The target is a DUF2958 domain-containing protein from Alphaproteobacteria.

Target sequence: MKLLTKAQYDRLIANGLKQGPVRGTPDEIDFEPVVKLFNPAGLGTWLLTELDPECPDIAFGLCDLGYPELGSVSISELESVRGPLGLGIERDLQWTAKKTLMAYAREASTAGRIVS

Starting minibinder: RPFLSRDESKEFFLEFRSILKKHGVEMGRNGLALMASLQQPSIKNYEDIYEAIEKIFGDSLSEEAKEEIIKFKLEFQERNQ

A model of the two together, with the target as the first chain:
């Protein structure tokens, strides 16, 4: 099952293109997450802001597998997950970002989990 | 700060995945676990990374795969110092 719509994919790539020249500098951009992915059968919440335009399998965002942290995740690995009853990772269809990625990360650090 | 930068973590993961594929080992949810581990503050050096790999994949790895992973880690460490 494809986890990203074309629109989400294009936005994530566009963000990655903007971030590339400034990544690792004080000018890094704090994007709002484009998409929320989650595991309906257990741990796993991902708020994604970027895809790497040179390697679009690799996304960046706030990742919570029991300990929330900023980092990268492979889209193909997410699409491969199957849990009990054959359930995989799902896109949250009703979710839109209310704040920037770093705002979610600060809140998650305090709460011990992504609050979305 | 994570021990590996965003770019270093990506490069490490992709090369590591290539090694596992060569040896017939699928990543799946273990790949998610590794990527998450590389970003954790408990990872402070390359030996911590190897320990995470052993914890996550050890039962799936042949001795040949383990030897290649050790060699890769050392080569990666040298080229990124």
């Amino acid at each position: 099952m494809k986890l990203l719509t074309k629109a989400q994919y294009d936005r994530l790539i566009a963000n990655g293109l903007k971030q590339g020249p400034v990544r690792g500098t004080p000018d890094e951009i704090d994007f709002e997450p484009v998409v929320k992915l989650f595991n309906p059968a257990g741990l796993g919440t991902w708020l994604l802001t970027e895809l790497d335009p040179e390697c679009p399998d690799i996304a960046f965002g706030l990742c919570d597998l029991g300990y929330p942290e900023l980092g990268s995740v492979s889209i193909s690995e997410l699409e491969s997950v199957r849990g009990p009853l054959g359930l995989g990772i799902e896109r949250d269809l009703q979710w839109t970002a209310k704040k920037t990625l770093m705002a979610y990360a600060r809140e998650a650090s305090t709460a011990g989990r992504i609050v979305s | 700060r994570p021990f590996l930068s965003r770019d270093e973590s990506k490069e490490f993961f992709l090369e590591f995945r290539s090694i596992l594929k060569k040896h017939g080992v699928e990543m799946g949810r273990n790949g998610l676990a590794l990527m998450a581990s590389l970003q954790q503050p408990s990872i402070k050096n390359y030996e911590d990374i190897y320990e995470a790999i052993e914890k996550i994949f050890g039962d799936s790895l042949s001795e040949e795969a383990k030897e290649e992973i050790i060699k890769f880690k050392l080569e990666f460490q040298e080229r990124n110092q």

All structures are modelled, and all binding effects are predicted from them rather than measured.

## Mutant 1: G28Y, L32V

Binder G28 forms a backbone hydrogen bond with target E77, while binder L32 rests against target E77 and L78. With both replaced, predicted affinity decreases. The mutant cannot be placed reliably on the target, and neither substitution can be singled out.

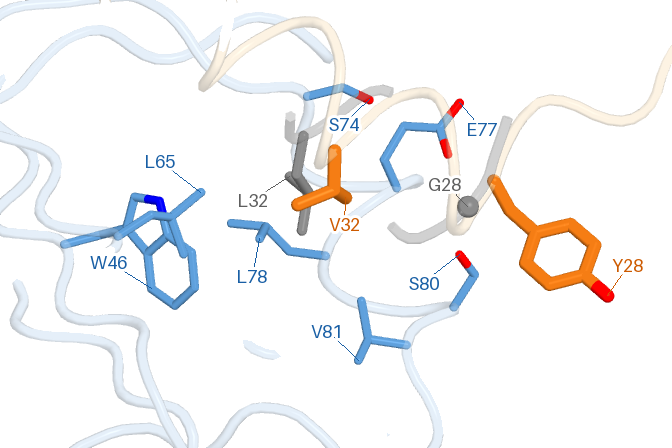
G28Y and L32V near target E77, L78 and V81, with old side chains gray, new ones orange and target residues blue. Dashes in these pictures mark polar contacts in a single prediction; the description keeps to bonds found in a majority of the models.

## Mutant 2: R29M

R29, in binder helix 2, has no stable target contact. Methionine greatly improves the modelled interface, and this mutant becomes the template. M29 meets target V81, and binder M35 reaches target I58. Removing a charge from beside a hydrophobic patch may matter more than the added packing.

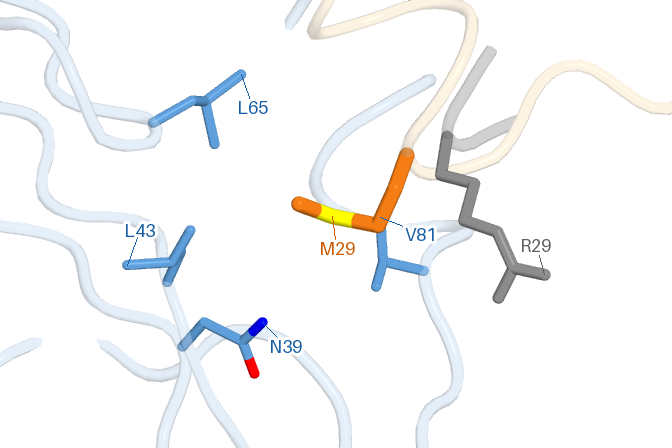
R29M near target L43, L65 and V81.

## Mutant 3: A36V

A36, also in binder helix 2, makes no persistent contact with the target. Valine is computed to be unfavorable and is not retained. It touches target C63 and E69, and binder Q40 gains a hydrogen bond to the target L70 backbone, but binder F13 and Q39 lose target S74 and G71, respectively. The branched side chain may displace neighboring packing.

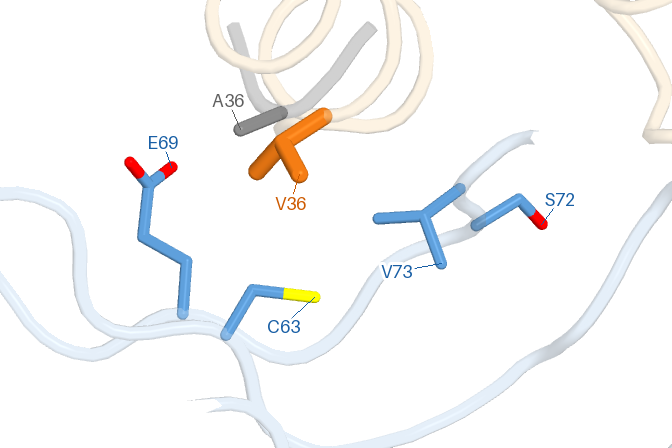
A36V near target C63 and E69.

## Mutant 4: D7K

In binder helix 1, D7 forms a salt bridge with target R23. Reversing its charge sharply decreases predicted affinity, so D7 stays. No dependable binding mode emerges, plausibly because lysine repels the arginine.

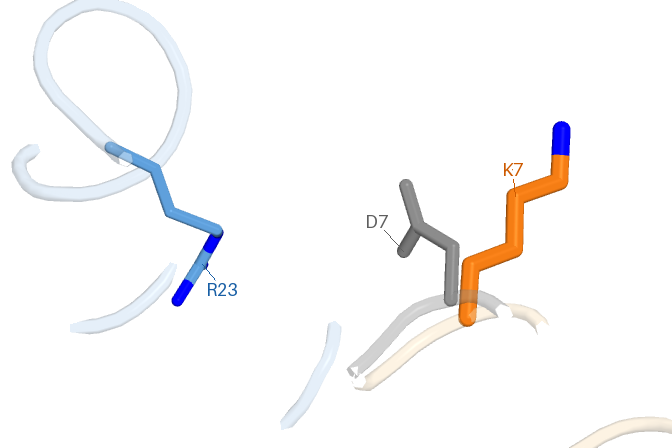
D7K beside target R23.

## Mutant 5: Q40R

The binder loop residue Q40 lies against target Y67 and E69. Arginine is predicted to be helpful and enters the template. It keeps the Y67 contact and adds a salt bridge to E69, a likely contributor. Packing also changes elsewhere: binder F13, L14 and M29 gain target I58, C55 and W46, respectively, while binder L32 and M35 lose contacts.

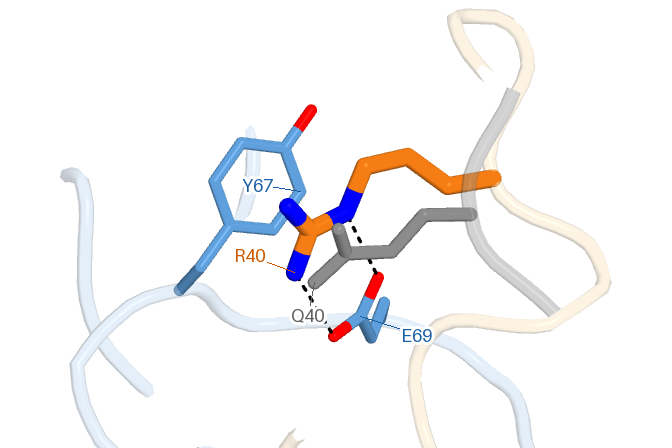
Q40R beside target Y67 and E69.

## Mutant 6: L14D, R40N

Binder L14, in helix 1, contacts target C55 and I58, and binder R40 engages target Y67 and E69. The modelled interface deteriorates severely, and the pair is discarded. The binder docks differently, with D14 grazing target G66 and Y67 and N40 lacking a stable partner. A charge at a hydrophobic contact and the lost salt bridge could both contribute.

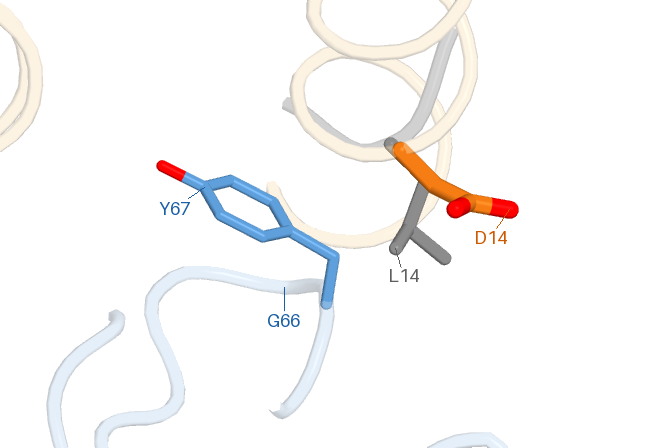
L14D near target G66 and Y67, with the old binder superposed on the new pose.

## Mutant 7: R17K

From binder helix 1, R17 forms a salt bridge with target D57, hydrogen-bonds to target S74 and touches target E77. Lysine is computed to be strongly unfavorable, leaving the template as it is. K17 pairs with E77 instead of D57, while binder F13 and L14 lose target I58, and L14 also loses target C55. The altered pairing may draw the helix away from that hydrophobic patch.

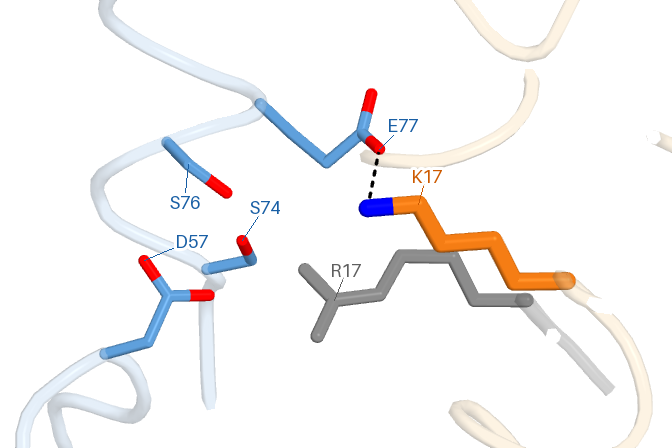
R17K near target D57, S74 and E77.

## Mutant 8: F13V, Y50R

Binder F13, in helix 1, sits against target I58 and S74, whereas Y50, in helix 3, has no stable target contact. Predicted affinity increases, and both substitutions are carried forward. V13 touches target S72, and R50 remains unengaged. The binder shifts, bringing its F3 to target L70 and its R6 to target Q19 and E28, while helix 2 loses some contacts. The smaller valine may permit this reseating, although its effect is not separated from that of Y50R.

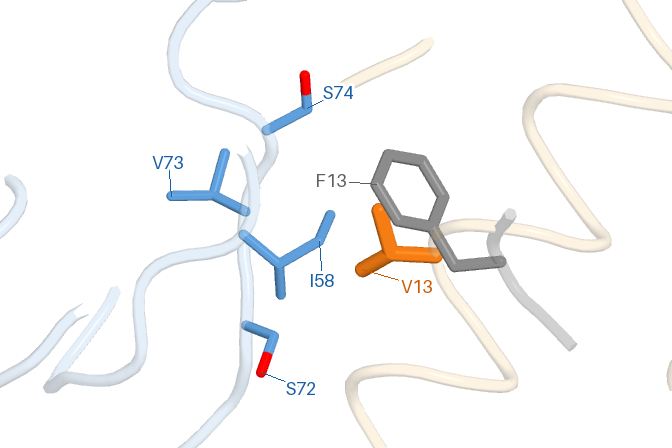
F13V near target I58, S72 and S74.

## Mutant 9: R1K, V13L, M29G

Binder R1 has no consistent target partner, while V13 and M29 contact target S72 and V81, respectively. Predicted affinity is essentially unchanged, and the template stands. K1 stays unengaged, L13 additionally reaches target V73, and G29 only brushes V81. Binder P41 gains target Y67, but helix 1 loses contacts with target D52, I58 and S74. These gains and losses may cancel.

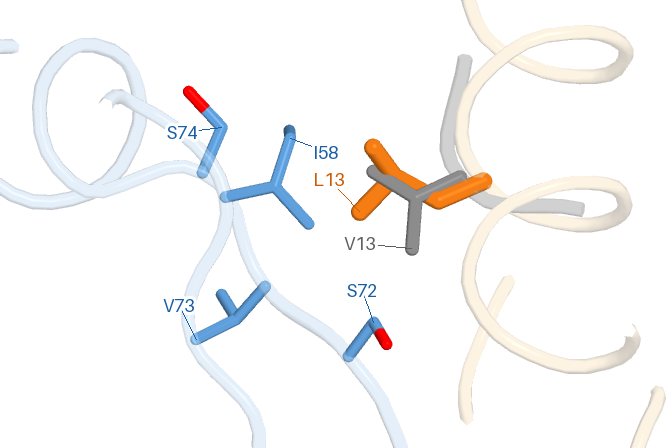
V13L near target S72 and V73.

## Mutant 10: R17A, R40L

Binder R17 now forms salt bridges with target D57 and E77 and a hydrogen bond with target S74, while binder R40 touches only target Y67. The combination is predicted to be harmless but is not adopted. A17 scarcely reaches E77, L40 preserves the Y67 contact, and binder F3 gains target E69. The R17 network thus appears dispensable here, unless R40L compensates for its loss.

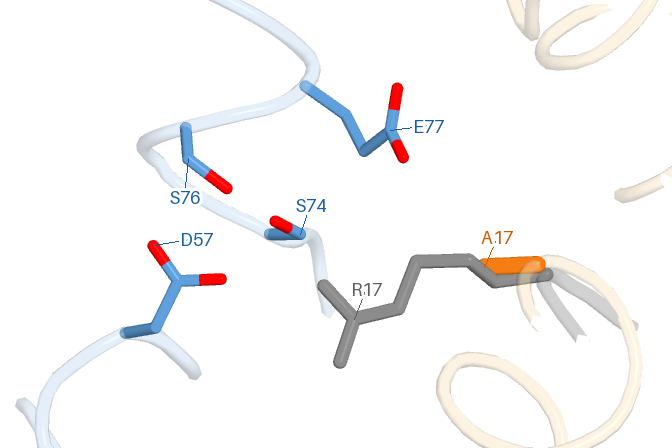
R17A near target D57, S74 and E77.

## Mutant 11: M35A, E47S, E68D

Binder M35, in helix 2, grazes target S72, while binder E47 and E68, in helices 3 and 4, lack stable target contacts. Together the substitutions are computed to be favorable and give the new template. None of the new residues engages the target steadily, so the contacts do not explain the gain.

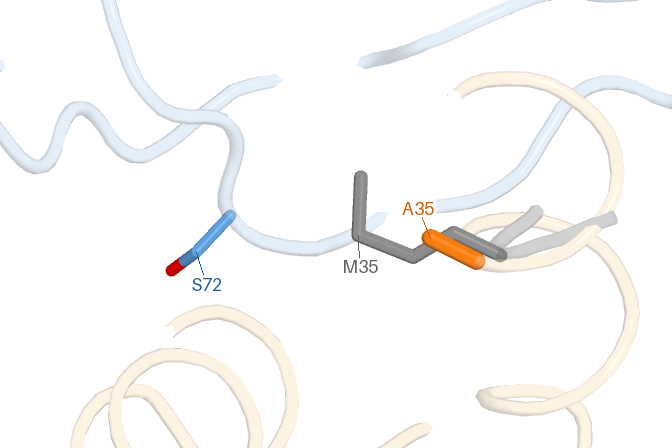
M35A near target S72.

## Mutant 12: M29I

Binder M29 rests on target V81. Isoleucine leaves the modelled interface about as good as before, and the template keeps methionine. Binder I29 and A33 meet target L65, while binder L32 loses V81, suggesting an even exchange of hydrophobic contacts.

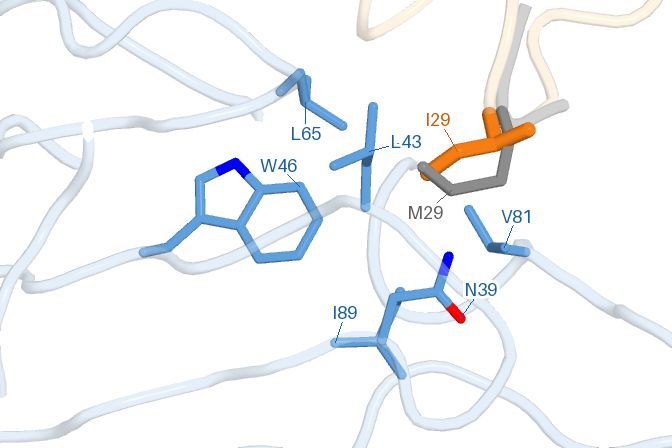
M29I near target W46, L65 and V81.

## Mutant 13: L20M

L20, in binder helix 1, has no lasting target contact. Methionine has little effect on predicted affinity and is not carried forward. It likewise lacks a target partner, which probably explains the tolerance. Elsewhere, binder M29 gains target W46 and L65 as binder L32 loses target V81.

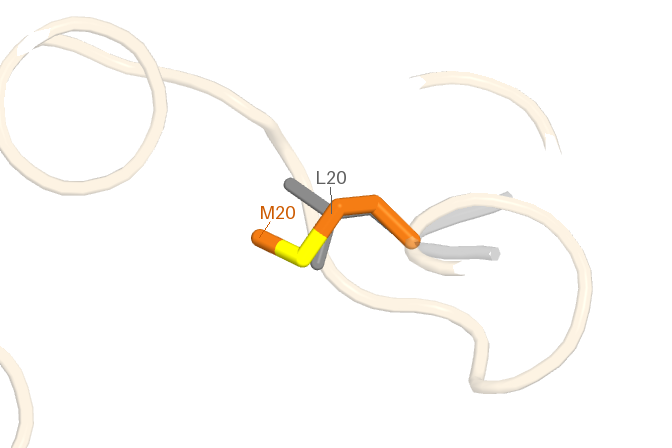
L20M, with no target residue close enough to be drawn.

## Mutant 14: K10M, G28Y

Binder K10, in helix 1, lies along target C55 and I58 and forms a salt bridge with target D52, while binder G28 skims target V81. This pair is predicted to be very harmful and is dropped. M10 still touches D52 and I58 but cannot form the salt bridge, and Y28 finds no stable partner. The missing charge is a plausible cause, although G28Y, also present in mutant 1, may strain its loop.

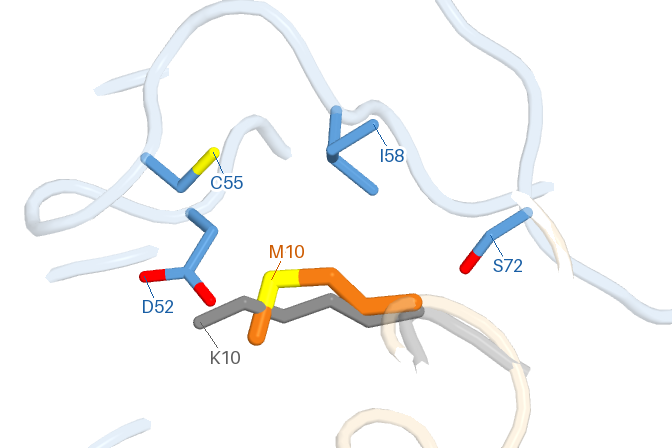
K10M near target D52, C55 and I58.

## Mutant 15: D7L, V13M, L32R

Binder D7 pairs with target R23, and binder V13 and L32 touch target S72 and V81, respectively. Predicted affinity decreases steeply, and the template is retained. The mutant has no well-defined placement. A charge beside hydrophobic V81, crowding at position 13 or leucine facing R23 could each be responsible.

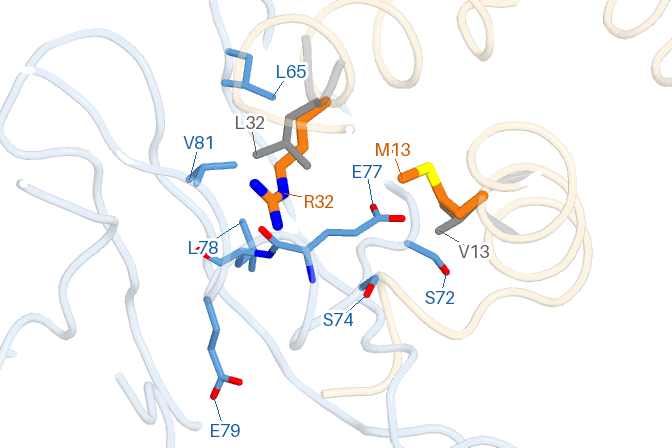
L32R and V13M near target S72, E77 and V81, with the mutant superposed on the template's pose.

## Mutant 16: D7S

This substitution replaces the binder aspartate paired with target R23. Serine is predicted to be harmless, though it does not enter the template. S7 makes only marginal contact with R23. The salt bridge therefore seems optional, supporting repulsion as the explanation for D7K.

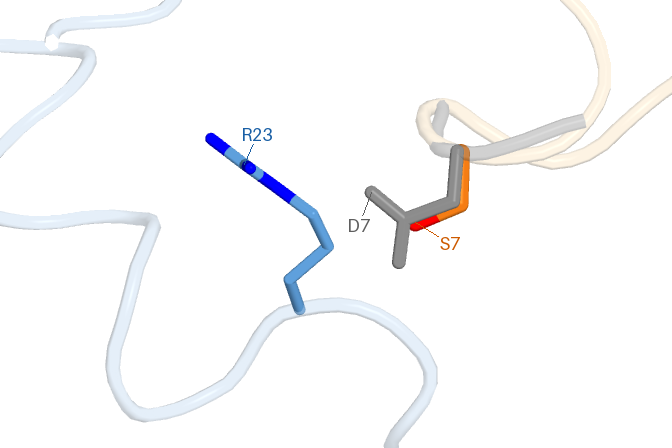
D7S beside target R23.

## Final design

The best design is mutant 11, which carries F13V, R29M, M35A, Q40R, E47S, Y50R and E68D. Its interface is modelled with confidence, and its predicted affinity is far higher than that of the starting binder.

Final sequence: RPFLSRDESKEFVLEFRSILKKHGVEMGMNGLALAASLQRPSIKNYSDIREAIEKIFGDSLSEEAKEDIIKFKLEFQERNQ

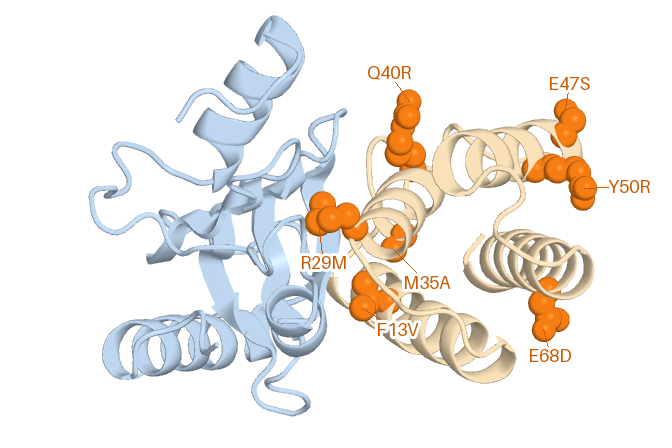
The final complex, with the target pale blue, the binder pale orange and side chains that differ from the start as orange spheres.

Binder helix 1 carries most of the modelled interface. Its R6 pairs with target E28 and E50, K10 with target D52, and R17 with target D57 and E77, while S9 hydrogen-bonds to target S72. R6 and S9 are never varied, so their importance is inferred from contacts alone. Binder M29 and L32 cover target V81, and binder R40 lies against target Y67 and E69.

In the binder, the predictions favor an uncharged residue such as methionine or isoleucine at position 29, arginine over glutamine at 40, and aspartate or serine at 7. Less directly, combined substitutions support lysine at 10, valine or leucine at 13, and leucine at 14 and 32, with alanine at 17 and leucine at 40 tolerated together. The predictions argue against lysine at 7 or 17, arginine at 29 and valine at 36 and, more tentatively, against tyrosine at 28 or charged side chains at 14 and 32.